# Side-chain substitutions in a nanobody designed against a bacterial HTH arsR-type domain-containing protein

The target was a bacterial HTH arsR-type domain-containing protein.

Target sequence: MRRIVLEERARILRALGTGSRMQILEILKAGPLEVGALAQQIDISQSAVSQHLKVLKELNLVSDRRRSYFIYYSLNPQEFARLEEMMMAVCRISSERSLRRVRRERLSALRDQLKAELERVQQALSMLKEEEEA

Starting nanobody, numbered sequentially along the chain: QVQLQESGGGLVQPGGSLRLSCAASGRTSSIYAMSWFRQAPGKEREFVAVAYWRPNITFYADSVQGRFTVSRDDAKNTVYLQMNSLKPEDTAVYYCAIVEFDDGGNFYDYWGQGTQVTVSS

Predicted structure:
Amino acid sequence: MRRIVLEERARILRALGTGSRMQILEILKAGPLEVGALAQQIDISQSAVSQHLKVLKELNLVSDRRRSYFIYYSLNPQEFARLEEMMMAVCRISSERSLRRVRRERLSALRDQLKAELERVQQALSMLKEEEEA
Amino acid sequence: QVQLQESGGGLVQPGGSLRLSCAASGRTSSIYAMSWFRQAPGKEREFVAVAYWRPNITFYADSVQGRFTVSRDDAKNTVYLQMNSLKPEDTAVYYCAIVEFDDGGNFYDYWGQGTQVTVSS
């Protein structure tokens, strides 16, 4: 299960590693657009835009809707929320580890302190025992 | 709803210019795009130009690229089509259309009545 999740993350990131696909996604953040308008904005052919959109649609990052004269493409907000969670998981490493290290160090110091206090109490009880036998 | 009022059509000589206007009234806070289409006698309606609000861009049909310019006046909720270097093949009824996009992801189309443009010597 963990390996399958990591492989899926890698597949999505590889697909996003194309400048033109990132540009398409960036433009679509402002709202839906048809292929012609996207091609004009990015300065690539309509056929190239269509191929990129096909990849993005297969990843469920965009969806299409036929409306009036055009087919409009839009971002899938649920999938982008999942992508955001994925990216946070990928990047979240050092501050959590550092905090756990500090907590472990503090607990170790407390343990040592409590051990020393226990020894002092045990010694005091032993001395009281000697006084009663005496 | 949205109501569209087109104006500016007429008769012009080849090489001349016209400027069409389309004023939108009513509930216009969710306008997504305003566009121009045209229909010549015996032909299907064809796309001419569109102005998108988000992103703020314009897009033109190949047949009019470089000759026609779409612009907008947000204060008046009006889109304009400046038509330069007009040719007889530009003769058509020109229609304004608005696309609205609501929060639920639904698109709504509204069409004007059309204005006649005739390019003839």

All structures and effects reported here were predicted by a structural model and, although plausible, remain unverified by experiment.

## The CDR2 and CDR3 surfaces

The first round combined F59Y in CDR2 with F107M in CDR3, and predicted binding to the target improved. Whereas the starting nanobody could not be placed reliably, this variant had a defined position. Its Y59 formed a hydrogen bond with target E34 and lay against that residue and the helical G36, A37 and Q40. Its M107 rested on the target's strand residues R65, R67 and Y72, with a backbone hydrogen bond to R67. The added hydroxyl plausibly suited the acidic glutamate, and a flexible methionine the long arginine side chains, although their contributions could not be separated here. The pair was carried forward as the reference, the leading design against which each new variant was compared.

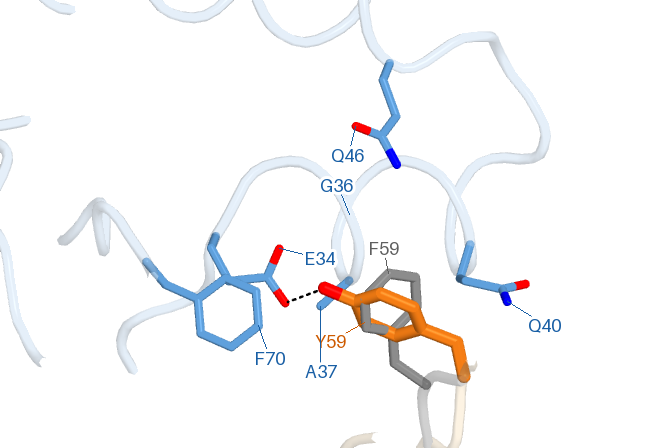
Binder substitution F59Y near target E34, G36, A37 and Q40, with the old side chain in gray, the new one in orange and target residues in blue. These views use one predicted model apiece and draw its polar contacts as dashes; some don't hold up in repeat predictions, and the text doesn't count them.

As for Y59Q and N106H, tested in the second round, the binder was predicted to bind far worse. The model no longer settled on a position for it. Glutamine can form hydrogen bonds but lacks the flat ring that had covered target G36 and A37. Since binder N106 had only grazed target R65, the loss of the tyrosine was the likelier cause, and the reference was retained.

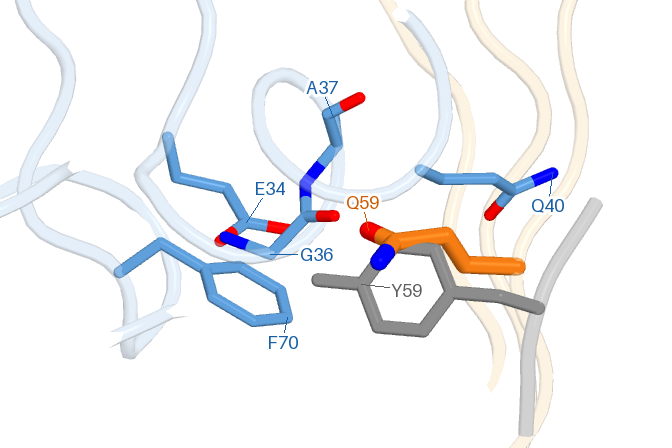
Binder substitution Y59Q, shown with target E34, G36, A37 and Q40.

## CDR3 and the target's loops and strands

The D109E variant of the third round was expected to bind the target about as well as the reference. In the binder, D109 had formed hydrogen bonds with both the backbone and the side chain of target loop residue S68, whereas the longer E109 simply leaned against that serine. Those particular bonds therefore appeared dispensable, at least with an acidic residue still in place. The substitution was not adopted.

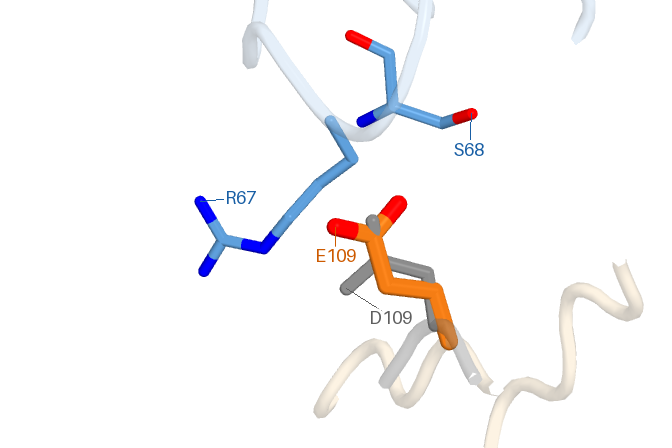
Binder substitution D109E beside target R67 and S68.

Introducing V99L in the fourth round raised predicted binding. The binder's valine had scarcely reached target Y72, but leucine, one carbon longer, made contact with both Y72 and R67. It probably filled space beside the aromatic ring and the aliphatic part of the arginine. Elsewhere, binder T58 gained a backbone hydrogen bond to target Q40, while binder Y59 lost contact with that glutamine. This variant became the reference.

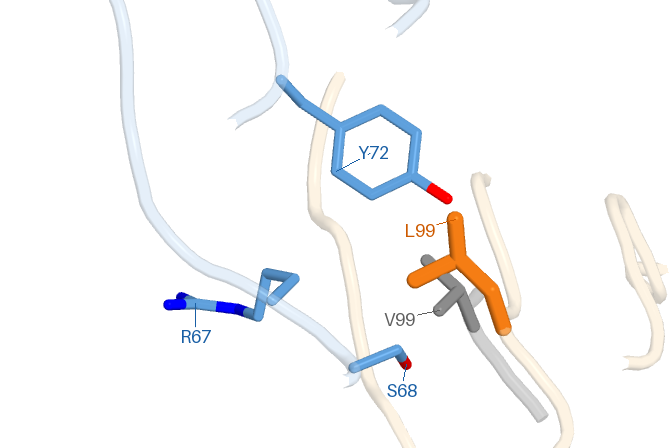
Binder substitution V99L, drawn with target R67, S68 and Y72.

Modelled binding after F101Y, in the fifth round, was essentially unchanged. Binder F101 had covered the target loop at G31 and P32, and tyrosine kept only the proline contact, with no hydrogen bond for its hydroxyl. In CDR2, Y59 regained contact with target Q40, T58 lost its bond to it, and P55 parted from target Q41. The hydroxyl seemed to offer nothing against this nonpolar loop, and F101 was kept.

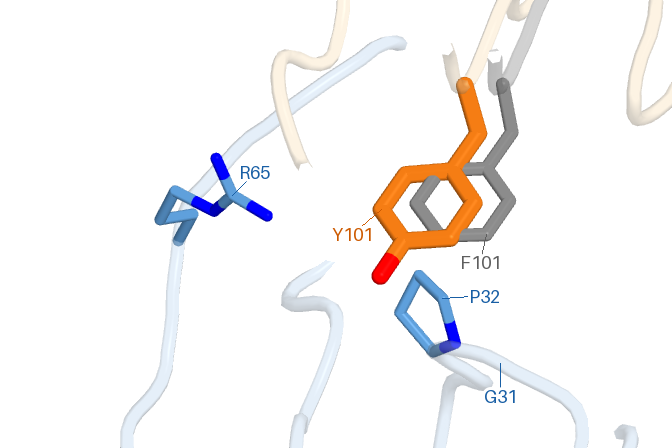
Binder substitution F101Y next to target G31 and P32.

With F101L and D109I, in the sixth round, the binder ended up with much weaker predicted binding. Its L101 still touched target P32, but I109 lay against target R67 and F70 and gave up the hydrogen bonds to S68. Binder Y52 also lost its close contact with target E34 and Y72, including the hydrogen bond to Y72. A branched hydrocarbon may have been a poor substitute for an acid beside a serine and an arginine, although neither substitution was tested alone. Both were discarded.

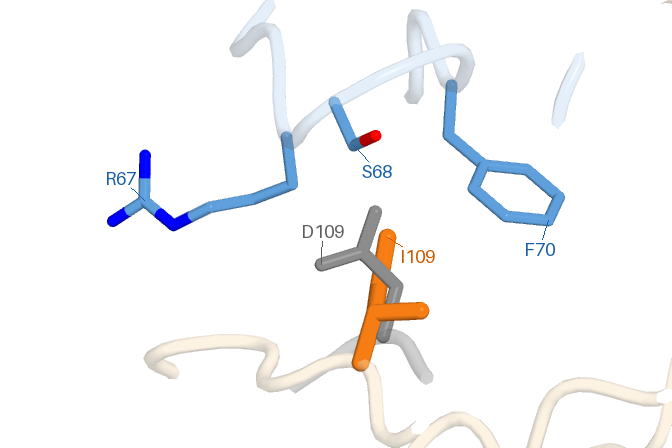
Binder substitution D109I among target R67, S68 and F70.

## The CDR2 tyrosines and the flanking CDR3 positions

The Y52F variant of the seventh round was predicted to bind the target far more weakly. In the reference, binder Y52 sat among target L33, E34, A37 and Y72 and formed hydrogen bonds with E34 and Y72. With phenylalanine, no dependable arrangement of the complex emerged. Because only the hydroxyl had been removed, the result suggested that its hydrogen bonding helped to anchor the nanobody. Tyrosine was retained.

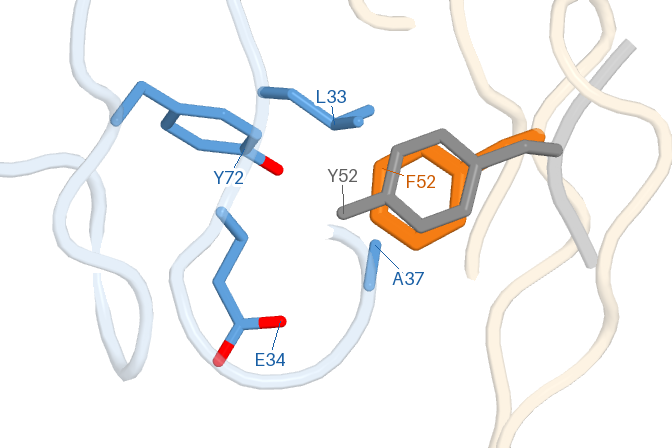
Binder substitution Y52F, shown with target L33, E34, A37 and Y72.

Introducing Y52L, L99K and F101V in the eighth round sharply lowered expected binding. The binder's position again became uncertain. Leucine removed both the ring and the hydroxyl of Y52, lysine brought a positive charge close to target R67, and valine offered less surface to target P32. The previous round implied that losing Y52 could have been sufficient, so little could be concluded about the other two. None was kept.

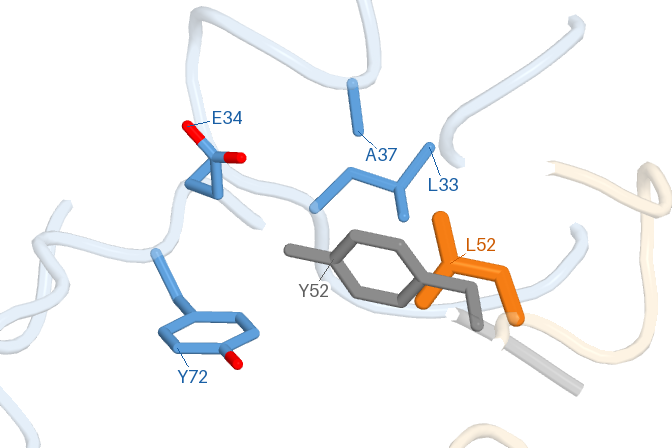
Binder substitution Y52L, drawn with target L33, E34, A37 and Y72.

Predicted binding after T58S, Y59L and G105S, in the ninth round, was greatly reduced. The model could not locate this variant with any certainty. Binder T58 and G105 had used their backbones to bond with target Q40 and R65, respectively, which serine could in principle also do. Leucine, however, could reproduce neither the flat ring of binder Y59 nor its bond to target E34. That made Y59L the leading suspect, without isolating it, and the reference stood.

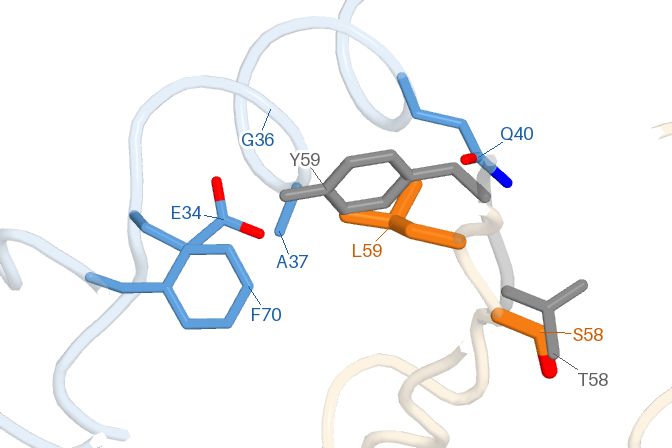
Binder substitutions Y59L and T58S near target E34, G36, A37 and Q40.

As for F101I in the tenth round, the binder was modelled as binding about as well as before. Isoleucine preserved the contact with target P32, though not with G31, so an aromatic ring appeared unnecessary there. Binder F47, P55 and I57 gained contacts with target Y69, A30 and L33, respectively, while P55 left target Q41. Binder Y52 lay less closely against target E34 and lost its hydrogen bond to Y72, which hinted that its surviving bond to E34 was the more important one. The substitution was not carried forward.

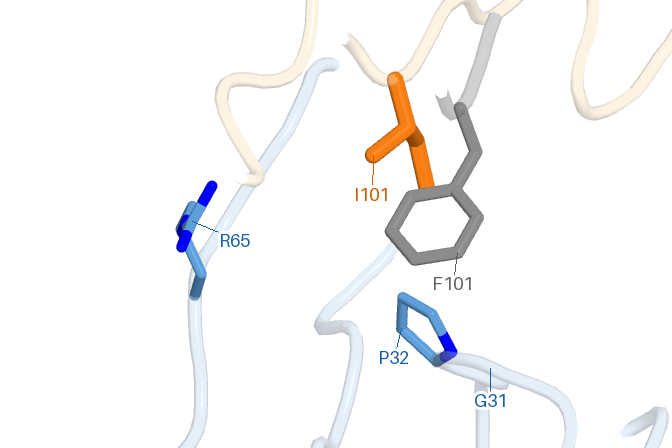
Binder substitution F101I beside target G31 and P32.

All told, the eleventh-round variant, with Y52F and I98Y, was expected to bind far more weakly. It had no well-defined placement on the target. Binder I98 had only brushed target S68, and a larger, hydroxyl-bearing residue there evidently did not compensate for the missing hydroxyl at position 52. The reference was unchanged.

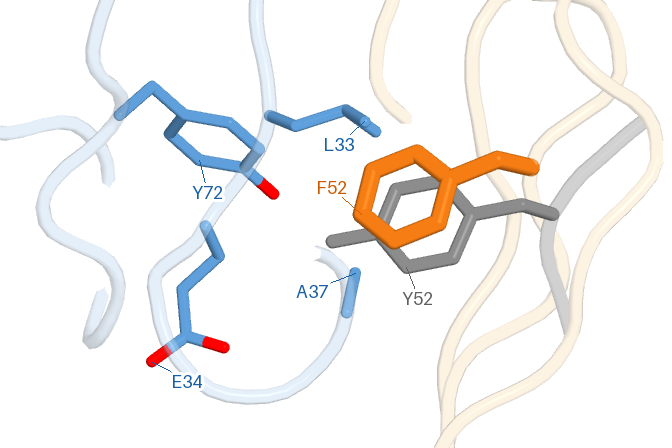
Binder substitution Y52F amid target L33, E34, A37 and Y72.

Introducing Y59F in the twelfth round, a return to the starting residue, lowered predicted binding. The binder kept a defined position, and its phenylalanine still covered target G36 and A37, but all contact between this residue and target E34 disappeared. Binder Y52 also drew away from target A37. This single substitution isolated the contribution of the Y59 hydroxyl. The penalty was milder than in the glutamine and leucine variants, consistent with a separate role for the ring, although those variants had carried other substitutions. Y59 remained in the reference.

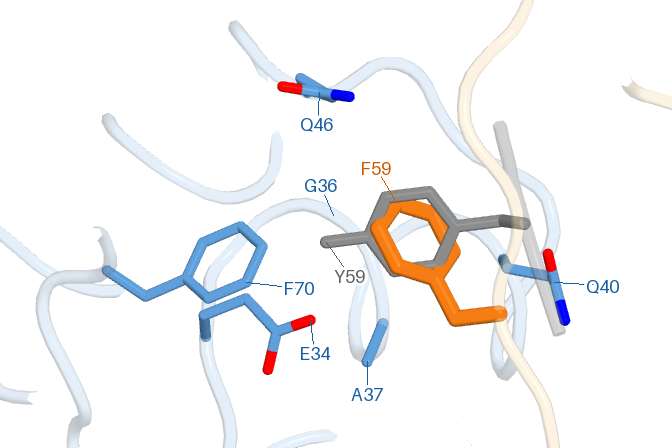
Binder substitution Y59F, shown with target E34, G36, A37 and Q40.

## CDR1, CDR2 and the helical face of the target

Modelled binding after Y32H in CDR1 and P55M in CDR2, in the thirteenth round, improved. Binder H32 retained the tyrosine's contact with target P32 and the hydrogen bond to its backbone, and also reached target G31. Where binder P55 had touched target L33 and Q41, methionine extended across I27, A30, G31 and L33. A long, pliable side chain probably suited this largely hydrophobic patch at the end of a helix, but the gain could be assigned only to the pair.

Neighbouring contacts shifted as well. Binder Y59 now formed its hydrogen bond with target Q46, binder I57 left target A37, and binder Y52 lost its bond to target Y72 and some contact with E34. Both substitutions entered the reference.

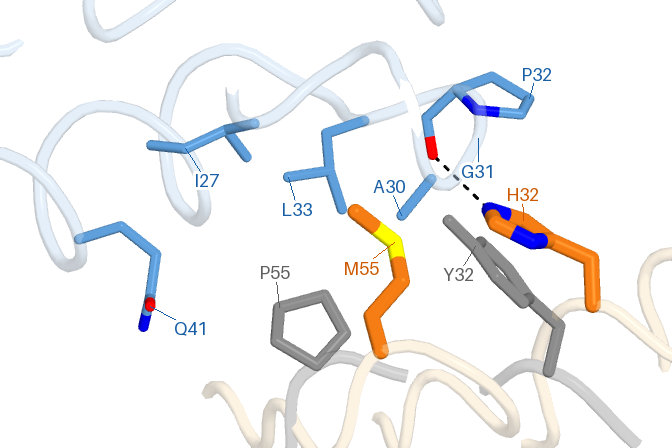
Binder substitutions Y32H and P55M near target I27, A30, G31, P32 and L33.

With I57L and Y59F, in the fourteenth round, the binder was predicted to bind worse. Its L57 kept the isoleucine's contact with target Q41 and added one with L33. Its F59, however, lost the hydrogen bond to target Q46 and the contacts with A37 and Q40, touching only E34 and G36. The result agreed with the twelfth round and suggested that the hydroxyl was useful with either polar partner. Neither substitution was retained.

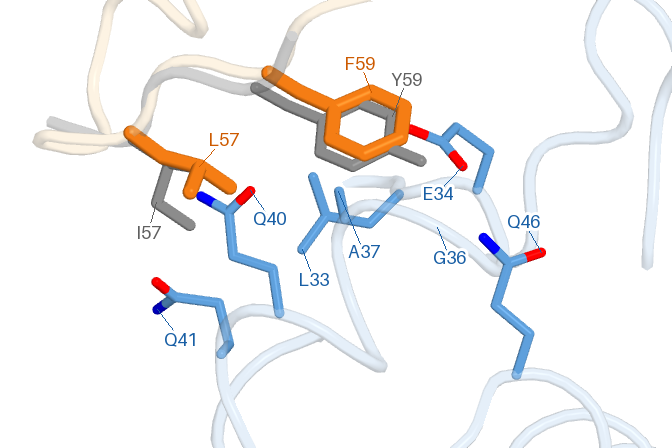
Binder substitutions Y59F and I57L, drawn with target L33, E34, G36, Q41 and Q46.

## The R65–Y69 segment and peripheral binder positions

The D109E variant, made from the current reference in the fifteenth round, showed little difference in predicted binding. Glutamate kept a hydrogen bond to the side chain of target S68 but lost the one to its backbone, along with the contact with target R67. Meanwhile, the binder's framework residue W111 came to rest against target Y69. The two acids again appeared interchangeable, and aspartate stayed.

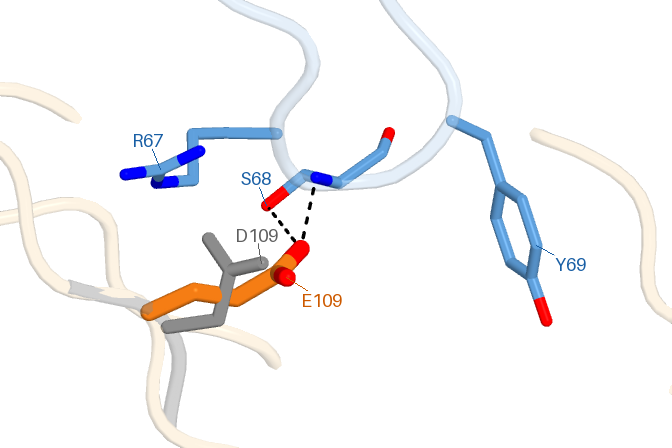
Binder substitution D109E alongside target R67, S68 and Y69.

Introducing G105A and N106L in the sixteenth round left expected binding roughly intact. The backbone hydrogen bond from binder G105 to target R65 was lost, and both new residues merely skimmed that arginine. This stretch of CDR3 thus seemed to lie at the margin of the interface, where added hydrophobic surface found little to cover. The pair was set aside.

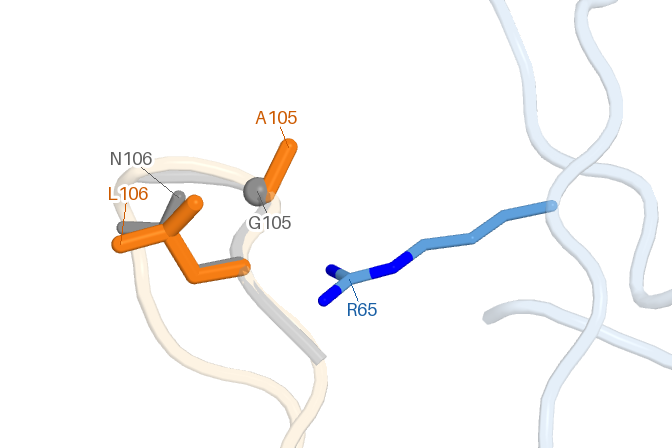
Binder substitutions G105A and N106L beside target R65.

Predicted binding after S30N, W53L and D109E, in the seventeenth round, improved. Binder positions 30 and 53 made no persistent contact with the target before or after. Binder E109 lay against target S68 and bonded to both its backbone and its side chain, as aspartate had, but no longer touched R67. Binder W111 again met target Y69. These contacts did not explain the gain, since D109E alone had twice been neutral. An indirect effect on the shape of CDR1 or CDR2 was possible. All three substitutions were carried forward.

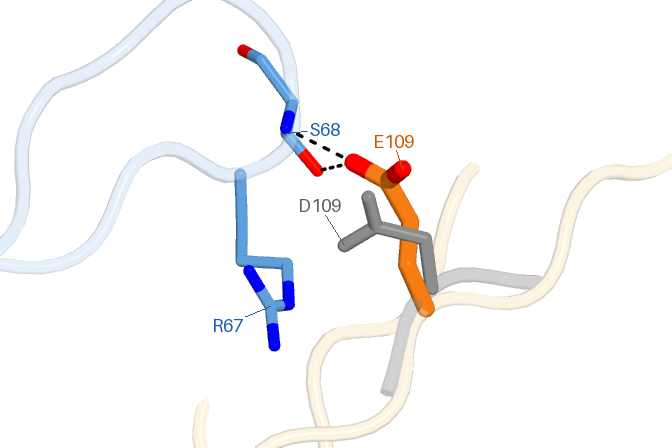
Binder substitution D109E, shown with target R67 and S68.

## The assembled interface

The seventeenth round gave the best design overall, carrying S30N, Y32H, W53L, P55M, F59Y, V99L, F107M and D109E. It was predicted to bind far better than the starting nanobody, although its interface was modelled with only moderate confidence.

Final sequence: QVQLQESGGGLVQPGGSLRLSCAASGRTSNIHAMSWFRQAPGKEREFVAVAYLRMNITYYADSVQGRFTVSRDDAKNTVYLQMNSLKPEDTAVYYCAILEFDDGGNMYEYWGQGTQVTVSS

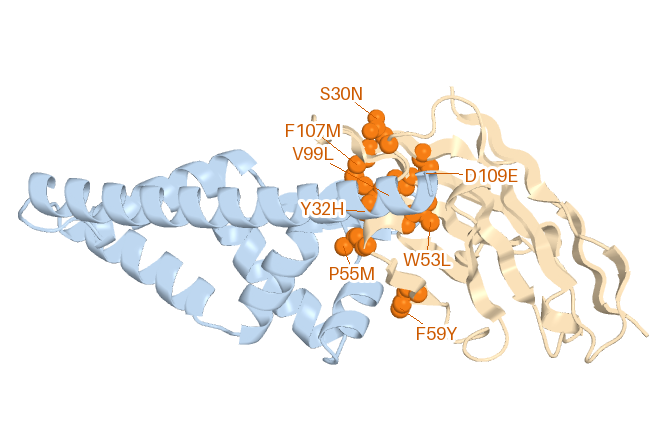
The whole final complex, with the target in pale blue, the binder in pale orange and side chains that differ from the start as orange spheres.

The predictions favored, above all, two tyrosines in the binder's CDR2: Y52, lying against target L33 and Y72 and bonded to E34, and Y59, covering target G36 and A37 and bonded to E34 or Q46. Around them, the preferred designs carried nonpolar side chains with sufficient reach: L99 and M107 against target R67 and Y72, and M55 against target I27, A30 and L33. Only the leucine's benefit was established in isolation. Target P32 was covered by binder H32 and by position 101, which accepted phenylalanine, tyrosine or isoleucine. Either acid served at binder position 109 beside target S68, while framework residues F37, R45, F47 and W111 bordered target Y69 and F70.

The predictions argued most clearly against removing either CDR2 hydroxyl, especially that of Y52. Less certainly, because they appeared only in combinations, they disfavored a non-aromatic residue at binder position 59 and a hydrophobic one at 109. Lysine beside target R67 remained suspect on chemical grounds, and adding nonpolar bulk at binder positions 105 and 106 offered no predicted advantage.